Interviewer: The target is thymidylate kinase from an unclassified Candidatus Melainabacteria: MYFITFEGIDGSGKTTQIDLLKKHFSGRKDVIFTANPGETQLGKELRKILLHRNDLKLSEINEMFLFFTGIQDNYEKVILPAISQEKNVLCDRYYDSTIAYQGFGRRLDINKILKLVEVTALPEPNLTILFRIDFDVFLERAEKKASKDKIESSKSQFYKSVISGYDELAKIHKNRYVVLDGLRPIELLHKQVIEVLKDRLNIC

The starting design is a 70-residue minibinder: QDESESIMRLLSKNLKDYEAFLREFGGDDAEEDLDTLYEVLLDILKRKGNDELYEDFAKALKRIRRRFRR

The predicted pose of the binder on its target:
């Protein structure tokens, strides 16, 4: 049974593709969907803090610990039991998101992040599907959603660094990464995701 | 209740390694970073209404604080 993760910057089409997969596998008892942050009760509280409590002014290292706490809780409560019951797990974001966003984006020492992966004994996924877009595409999609606000220069560098971080992860981990073009039409990209799951892991 | 036990198991599993990690990577702010993190987690436990788990977590926090003072 396989542990599959889905990664991509905001606006990459990842959420749409996961929703289509939920419909495709509807009624299947051997496929489980989960997400980080926010899937468990603890994860939901941590998500509130991490995404909506900017007033707390958390340090970068505390932010990292809270992400890992949520990931570890999700792994122990959802992912590991599902794999032990011979189910495939499709997981929306994993510690690769922490490396991309906190490591590359916020410039936290990546060696610290890798040490936390080691200490928490979080397993490497069997397959990671990355929905990739260029920064120009990201910016265009983000500005359409933000109605009237433009992304500031400092936030632009952050998102450029996140995209670069995912590119580096895909290069380092080419044995488990499949990079898909987030610009493809929704239906064609969905078929491509299904083909990857079928061809790589025989999940139909 | 299962969630409360899971949180305590997670914290117990990681307490020794978490302390070592902060000594190696935490820098001058390690004690403050640790205190802030545990205050956030403690607040979550308090809102879930498990007084026994709250007290056990507070004891673990005090123990870690004493180690950093040495």
């Amino acid at each position: 049974m396989y542990f599959i993760t889905f990664e991509g910057i905001d606006g990459s089409g990842k959420t749409t593709q996961i929703d289509l997969l939920k419909k495709h596998f509807s009624g299947r008892k051997d496929v489980i969907f989960t997400a980080n942050p926010g899937e468990t009760q603890l994860g939901k509280e941590l998500r509130k803090i991490l995404l909506h409590r900017n007033d707390l002014k958390l340090s970068e290292i505390n932010e990292m610990f809270l992400f890992f706490t949520g990931i570890q809780d999700n792994y122990e409560k959802v992912i590991l039991p599902a794999i032990s019951q011979e189910k495939n797990v499709l997981c929306d974001r994993y510690y690769d998101s922490t490396i991309a966003y906190q490591g590359f984006g916020r410039r936290l020492d990546i060696n610290k992040i890798l040490k936390l992966v080691e200490v928490t004994a979080l397993p490497e996924p069997n397959l990671t599907i990355l929905f990739r877009i260029d920064f120009d595409v990201f910016l265009e999609r983000a500005e359409k959603k933000a109605s009237k606000d433009k992304i500031e220069s400092s936030k632009s560098q952050f998102y450029k660094s996140v995209i670069s971080g995912y590119d580096e992860l895909a290069k380092i981990h080419k044995n488990r990464y499949v990079v898909l073009d987030g610009l493809r039409p929704i239906e064609l990209l969905h078929k491509q995701v299904i083909e990857v799951l079928k061809d790589r892991l025989n999940i139909c | 209740q299962d969630e409360s036990e899971s949180i305590m198991r997670l914290l117990s599993k990681n307490l020794k390694d978490y302390e070592a990690f902060l000594r190696e990577f935490g820098g001058d702010d390690a004690e403050e970073d640790l205190d802030t993190l545990y205050e956030v987690l403690l607040d979550i436990l308090k809102r879930k209404g498990n007084d026994e788990l709250y007290e056990d977590f507070a004891k673990a926090l005090k123990r870690i604080r004493r180690r950093f003072r040495r």

How does it sit?

Designer: It has no reliably placed binding position. All structures and binding effects here are computed, not measured.

Interviewer: The first trial changes binder Ile7 to Val, in helix 1.

Designer: Predicted binding is essentially unchanged. The side chain loses a methyl group, and the binder still finds no definite position, so the start remains the incumbent.

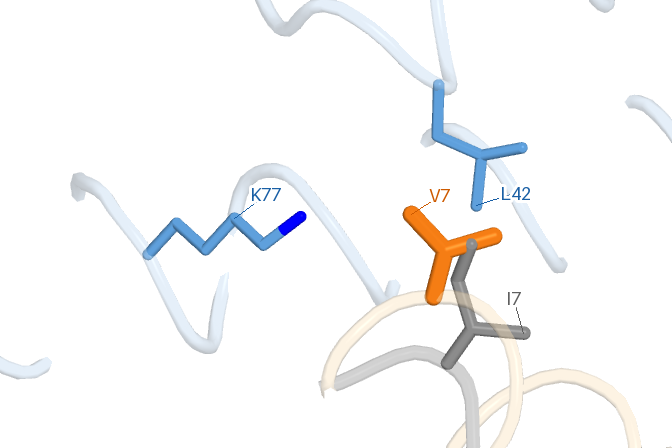
Ile7 to Val near target Leu42 and Lys77, with the old side chain gray, the new one orange and target residues blue. Only one of the repeated predictions is pictured each time, with dashes for its possible hydrogen bonds; some don't hold up in repeat predictions, and the text doesn't count them.

Interviewer: What about Phe21 to Trp, also in helix 1?

Designer: That is predicted to bind far better and becomes the incumbent. The binder now settles, with Trp21 against target Ile61, Met64, Phe65, Lys112 and Leu116, and hydrogen-bonded to the Lys112 backbone. The larger ring probably anchors it on this mostly hydrophobic patch, and it has an NH donor that Phe lacks.

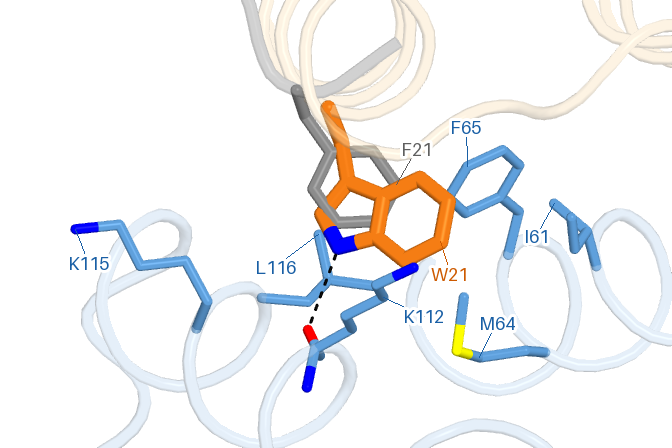
Phe21 to Trp, with target Ile61, Met64, Phe65, Lys112 and Leu116.

Interviewer: Leu10 to Phe with Lys13 to Arg?

Designer: The pair is predicted to be harmful and is dropped. Phe10 keeps leucine's packing on target Gln72 and Asp73 and adds Leu42 and Glu76. Arg13 forms a salt bridge with target Glu76, where lysine made only glancing contacts. However, binder Tyr18 loses its hydrogen bond to the target Phe65 backbone, which may offset those gains.

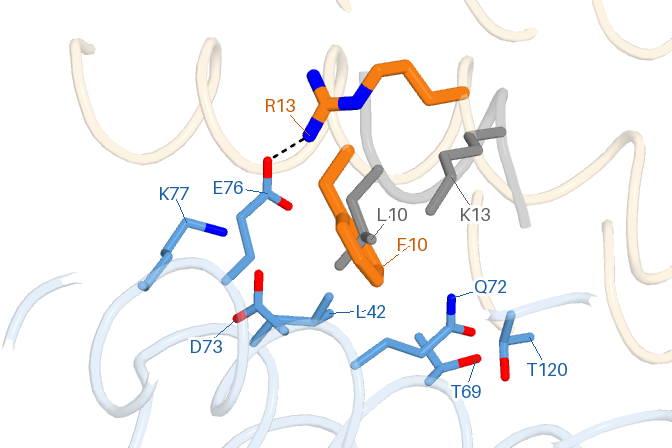
Leu10 to Phe and Lys13 to Arg, with target Leu42, Gln72, Asp73 and Glu76.

Interviewer: Gln1 to Ser, Lys48 to Leu and Asn50 to Met?

Designer: This design is predicted to bind better, and all three carry forward. In helix 2, Leu48 gives up lysine's salt bridge with target Glu45 but packs against both Glu45 and Gln41. Loop positions 1 and 50 make no lasting target contact before or after. Packing elsewhere is lost, and the contacts don't clearly explain the gain.

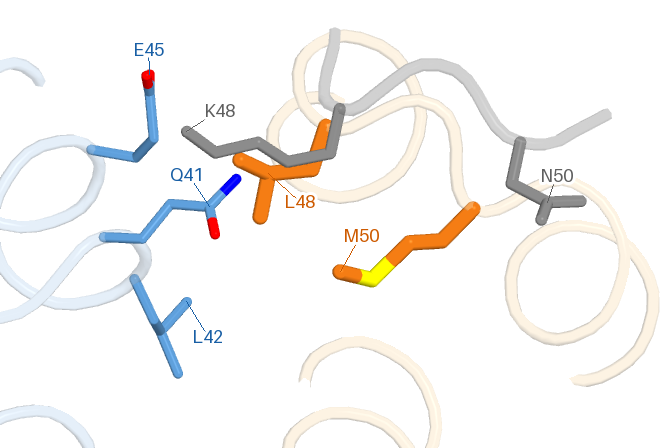
Lys48 to Leu and Asn50 to Met, with target Gln41, Leu42 and Glu45.

Interviewer: Tyr18 to His, Phe25 to Tyr and Arg47 to Ser?

Designer: Together they are predicted to be harmless, though no improvement, so the incumbent stays. His18 still lies against target Phe65 but loses tyrosine's packing on Leu116 and hydrogen bonds to Phe65, Thr69 and Gln72. Ser47 loses a salt bridge with target Glu45. Possibly compensating, it removes a positive charge near target Arg53, while Tyr25 adds a backbone hydrogen bond to target Lys112.

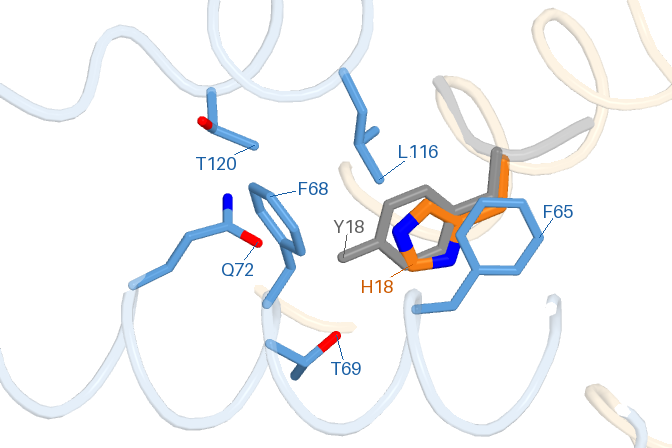
Tyr18 to His, with target Phe65, Thr69, Gln72 and Leu116.

Interviewer: Phe25 to Val, Asp33 to Ala and Leu48 to Asn?

Designer: Predicted binding is far worse, with no dependable placement, so they are discarded. Phe25 had rested on target Lys112 and Lys115, Asp33 had hydrogen-bonded to target Ser59, and Leu48 had covered target Gln41 and Glu45. Val is shorter, Ala lacks a polar side chain and Asn is less hydrophobic, so any could contribute.

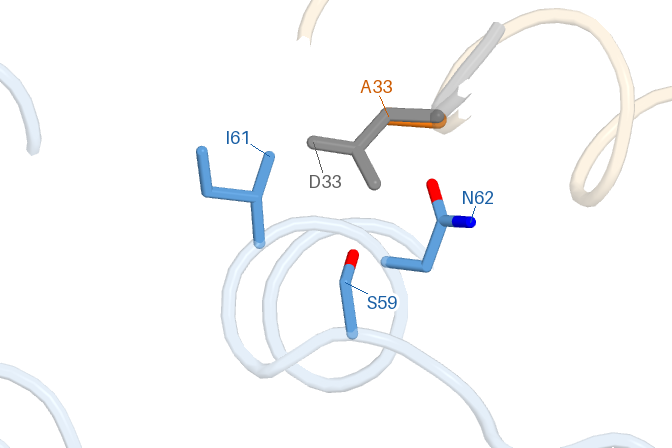
Asp33 to Ala, with target Ser59, Ile61 and Asn62.

Interviewer: Ser6 to Tyr, Lys13 to Ala and Leu22 to Met?

Designer: These are predicted to be very harmful, leaving the binder's position uncertain and the incumbent in place. Ser6 only grazed target Glu76 and Lys77, but Lys13 hydrogen-bonded to the target Val119 backbone and Leu22 packed against target Phe65. Added bulk, a lost donor and altered packing are all possible causes.

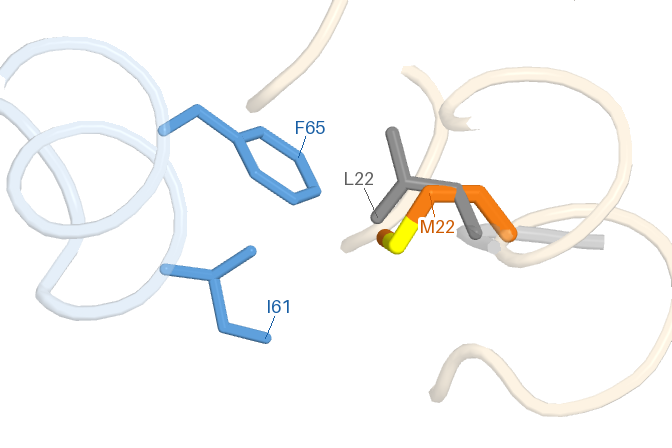
Leu22 to Met, overlaid on the earlier design's pose, with target Ile61 and Phe65.

Interviewer: Leu11 to Tyr with Asp33 to Asn?

Designer: The design is predicted to bind far worse, loses its defined position and is set aside. Leu11 only brushed target Leu42 and Thr69, and a tyrosine may not fit there. Asp33 bonded to target Ser59 and, through its backbone, Asn62. This trial alone cannot separate the substitutions.

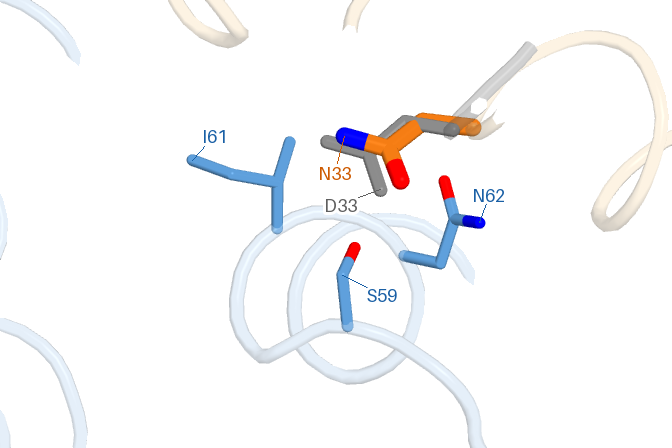
Asp33 to Asn, with target Ser59, Ile61 and Asn62.

Interviewer: Leu37 to Asn and Leu41 to Val, both in helix 2?

Designer: They are predicted to be very harmful and are not kept. Leu37 lay against target Phe65 and Leu66, whereas Asn37 touches Asn62 and Phe65. Val41 loses leucine's light contact with target Leu66. Withdrawing hydrophobic cover from Leu66 plausibly contributes.

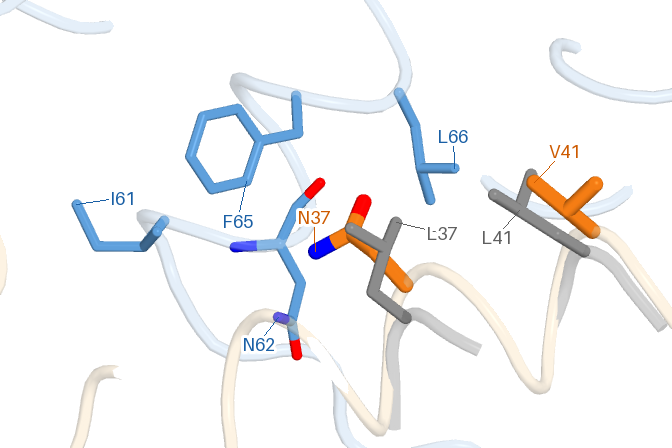
Leu37 to Asn and Leu41 to Val, with target Asn62, Phe65 and Leu66.

Interviewer: Asp33 to Asn with Leu41 to Phe?

Designer: This pair is predicted to bind better and becomes the incumbent. Asn33 keeps the earlier bonds and adds packing and another hydrogen bond with target Asn62, as suits an amide that both donates and accepts. Phe41 packs against target Leu66, although binder Leu37 loses that contact. Neither earns sole credit, but the result points to Tyr11 as the likelier problem in the earlier pairing.

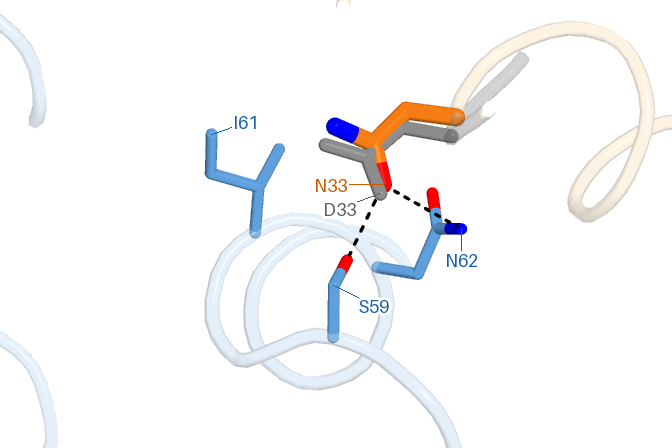
Asp33 to Asn, with target Ser59, Ile61 and Asn62.

Interviewer: Ile7 to Leu with Asp51 to Asn?

Designer: They are predicted to be about neutral, so the incumbent holds. Leu7 meets target Leu42 as the similarly hydrophobic isoleucine did, and position 51, in helix 3, has no lasting target contact either way.

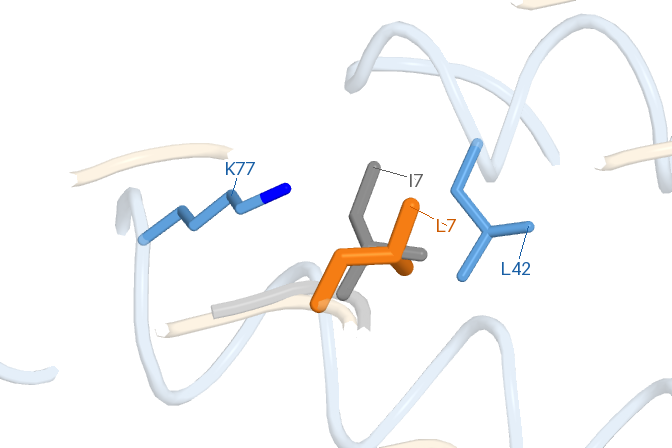
Ile7 to Leu, with target Leu42 and Lys77.

Interviewer: Leu10 to Phe, Lys13 to Arg and Asn14 to Met?

Designer: Predicted binding hardly changes, and none is retained. Phe10 adds packing on target Leu42, Thr69 and Glu76. Arg13 trades the target Val119 hydrogen bond for a salt bridge with Glu76. Met14 packs against target Thr69 and Gln72, where asparagine hydrogen-bonded. Gains and losses may cancel. The incumbent has changed since the first two were tried, so Met14 cannot be credited with the milder outcome.

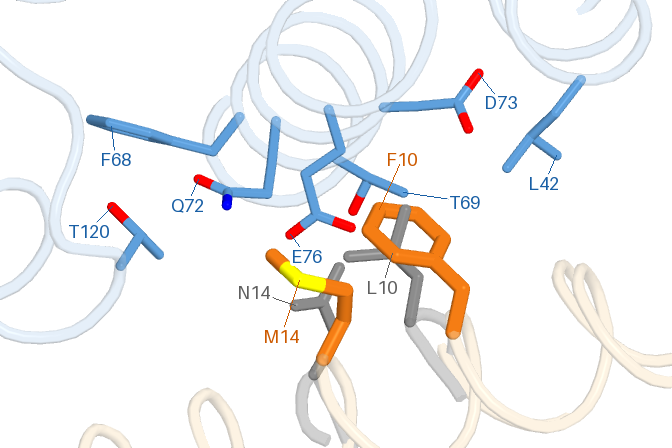
Leu10 to Phe and Asn14 to Met, with target Leu42, Thr69, Gln72 and Glu76.

Interviewer: Tyr18 to Phe, Val40 to Lys and Leu48 to Gly?

Designer: That set is predicted to bind far worse, with no settled position, and is dropped. Phe18 lacks tyrosine's hydroxyl, though His18 lost those hydrogen bonds without an overall penalty. Lys40 puts a charge where valine met hydrophobic target Ile49 and Leu66. Gly48 removes the side chain that met target Gln41 and Glu45, and may loosen the helix.

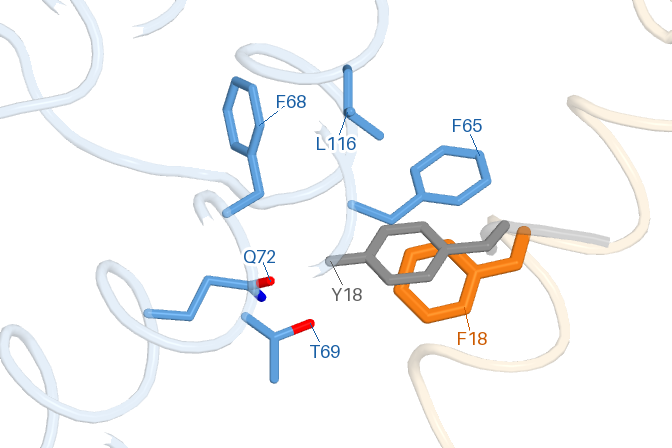
Tyr18 to Phe, overlaid on the earlier design's pose, with target Phe65, Thr69, Gln72 and Leu116.

Interviewer: Glu3 to Leu, Asn14 to Pro and Phe25 to Arg?

Designer: They are predicted to be very harmful; the binder's placement becomes uncertain and the incumbent stands. Leu3 cannot keep glutamate's salt bridge with target Lys77. Pro14 cannot reproduce asparagine's hydrogen bonds and may distort helix 1. Arg25 brings positive charge toward target Lys112 and Lys115. The blame cannot be divided.

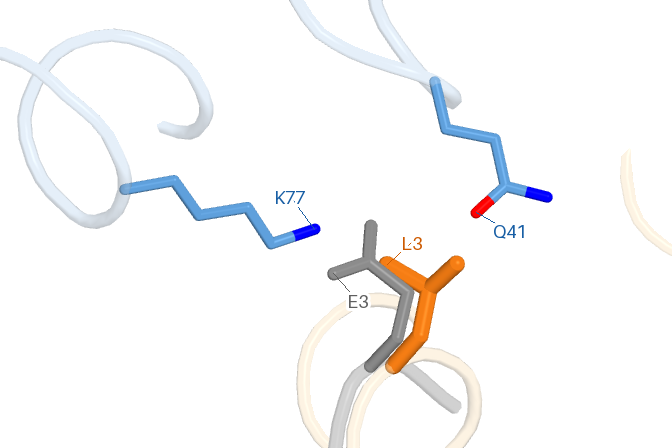
Glu3 to Leu, overlaid on the earlier design's pose, with target Gln41 and Lys77.

Interviewer: Lys13 to Ile with Arg47 to Tyr?

Designer: The pair is predicted to bind worse and is not kept. Ile13 loses the hydrogen bond to target Val119. Tyr47 still touches target Glu45 but without a salt bridge, and binder Asp43 loses its own with target Arg53. Since the design with Ser47 tolerated losing the Glu45 bridge, that loss alone may not explain this.

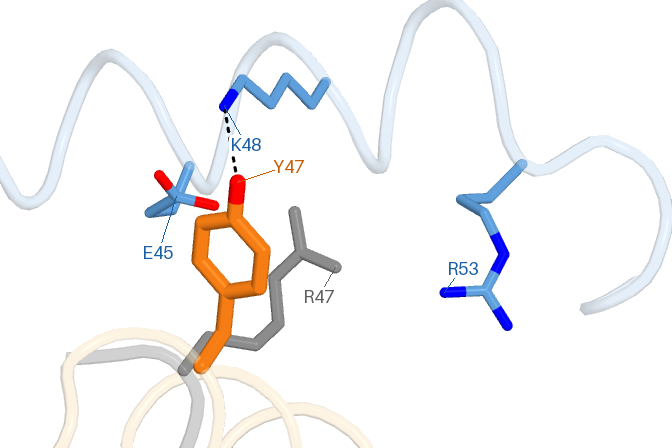
Arg47 to Tyr, with target Glu45, Lys48 and Arg53.

Interviewer: Which design is best overall?

Designer: It carries Gln1 to Ser, Phe21 to Trp, Asp33 to Asn, Leu41 to Phe, Lys48 to Leu and Asn50 to Met. It is predicted to bind far better than the start, with a confidently modelled interface.

Its sequence is: SDESESIMRLLSKNLKDYEAWLREFGGDDAEENLDTLYEVFLDILKRLGMDELYEDFAKALKRIRRRFRR

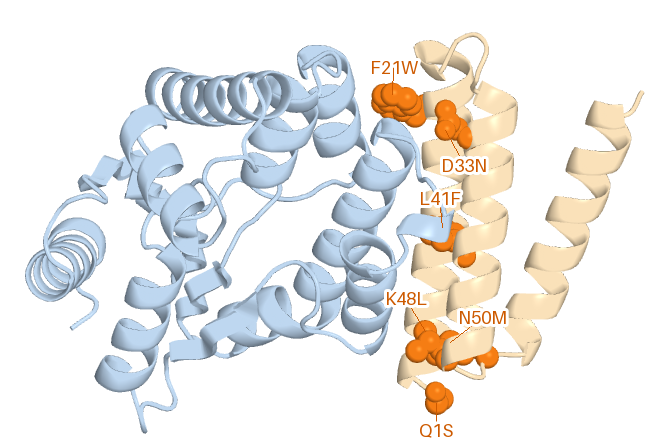
The final complex, with the target pale blue, the binder pale orange and side chains that differ from the start as orange spheres.

Interviewer: What does this target want from a binder?

Designer: Most clearly, the predictions favor Trp at binder position 21, on the patch around target Met64, Phe65 and Leu116. The other preferences rest on grouped substitutions and modelled contacts. They favor an aromatic ring at 25, against target Lys112 and Lys115, and hydrophobic side chains at 22, 37, 40, 41 and 44, covering target Phe65, Leu66, Ile49 and their neighbors. Leu suits position 48.

Around that core, binder Asn33 hydrogen-bonds to target Ser59 and Asn62, and Lys13 to Val119. Binder Asn14 and Tyr18 bond to target Thr69 and Gln72, though both appear replaceable. Acidic side chains at 3 and 43 pair with target Lys77 and Arg53.

The predictions argue against charged, polar or smaller side chains in the hydrophobic core, proline within helix 1 and probably tyrosine at 11.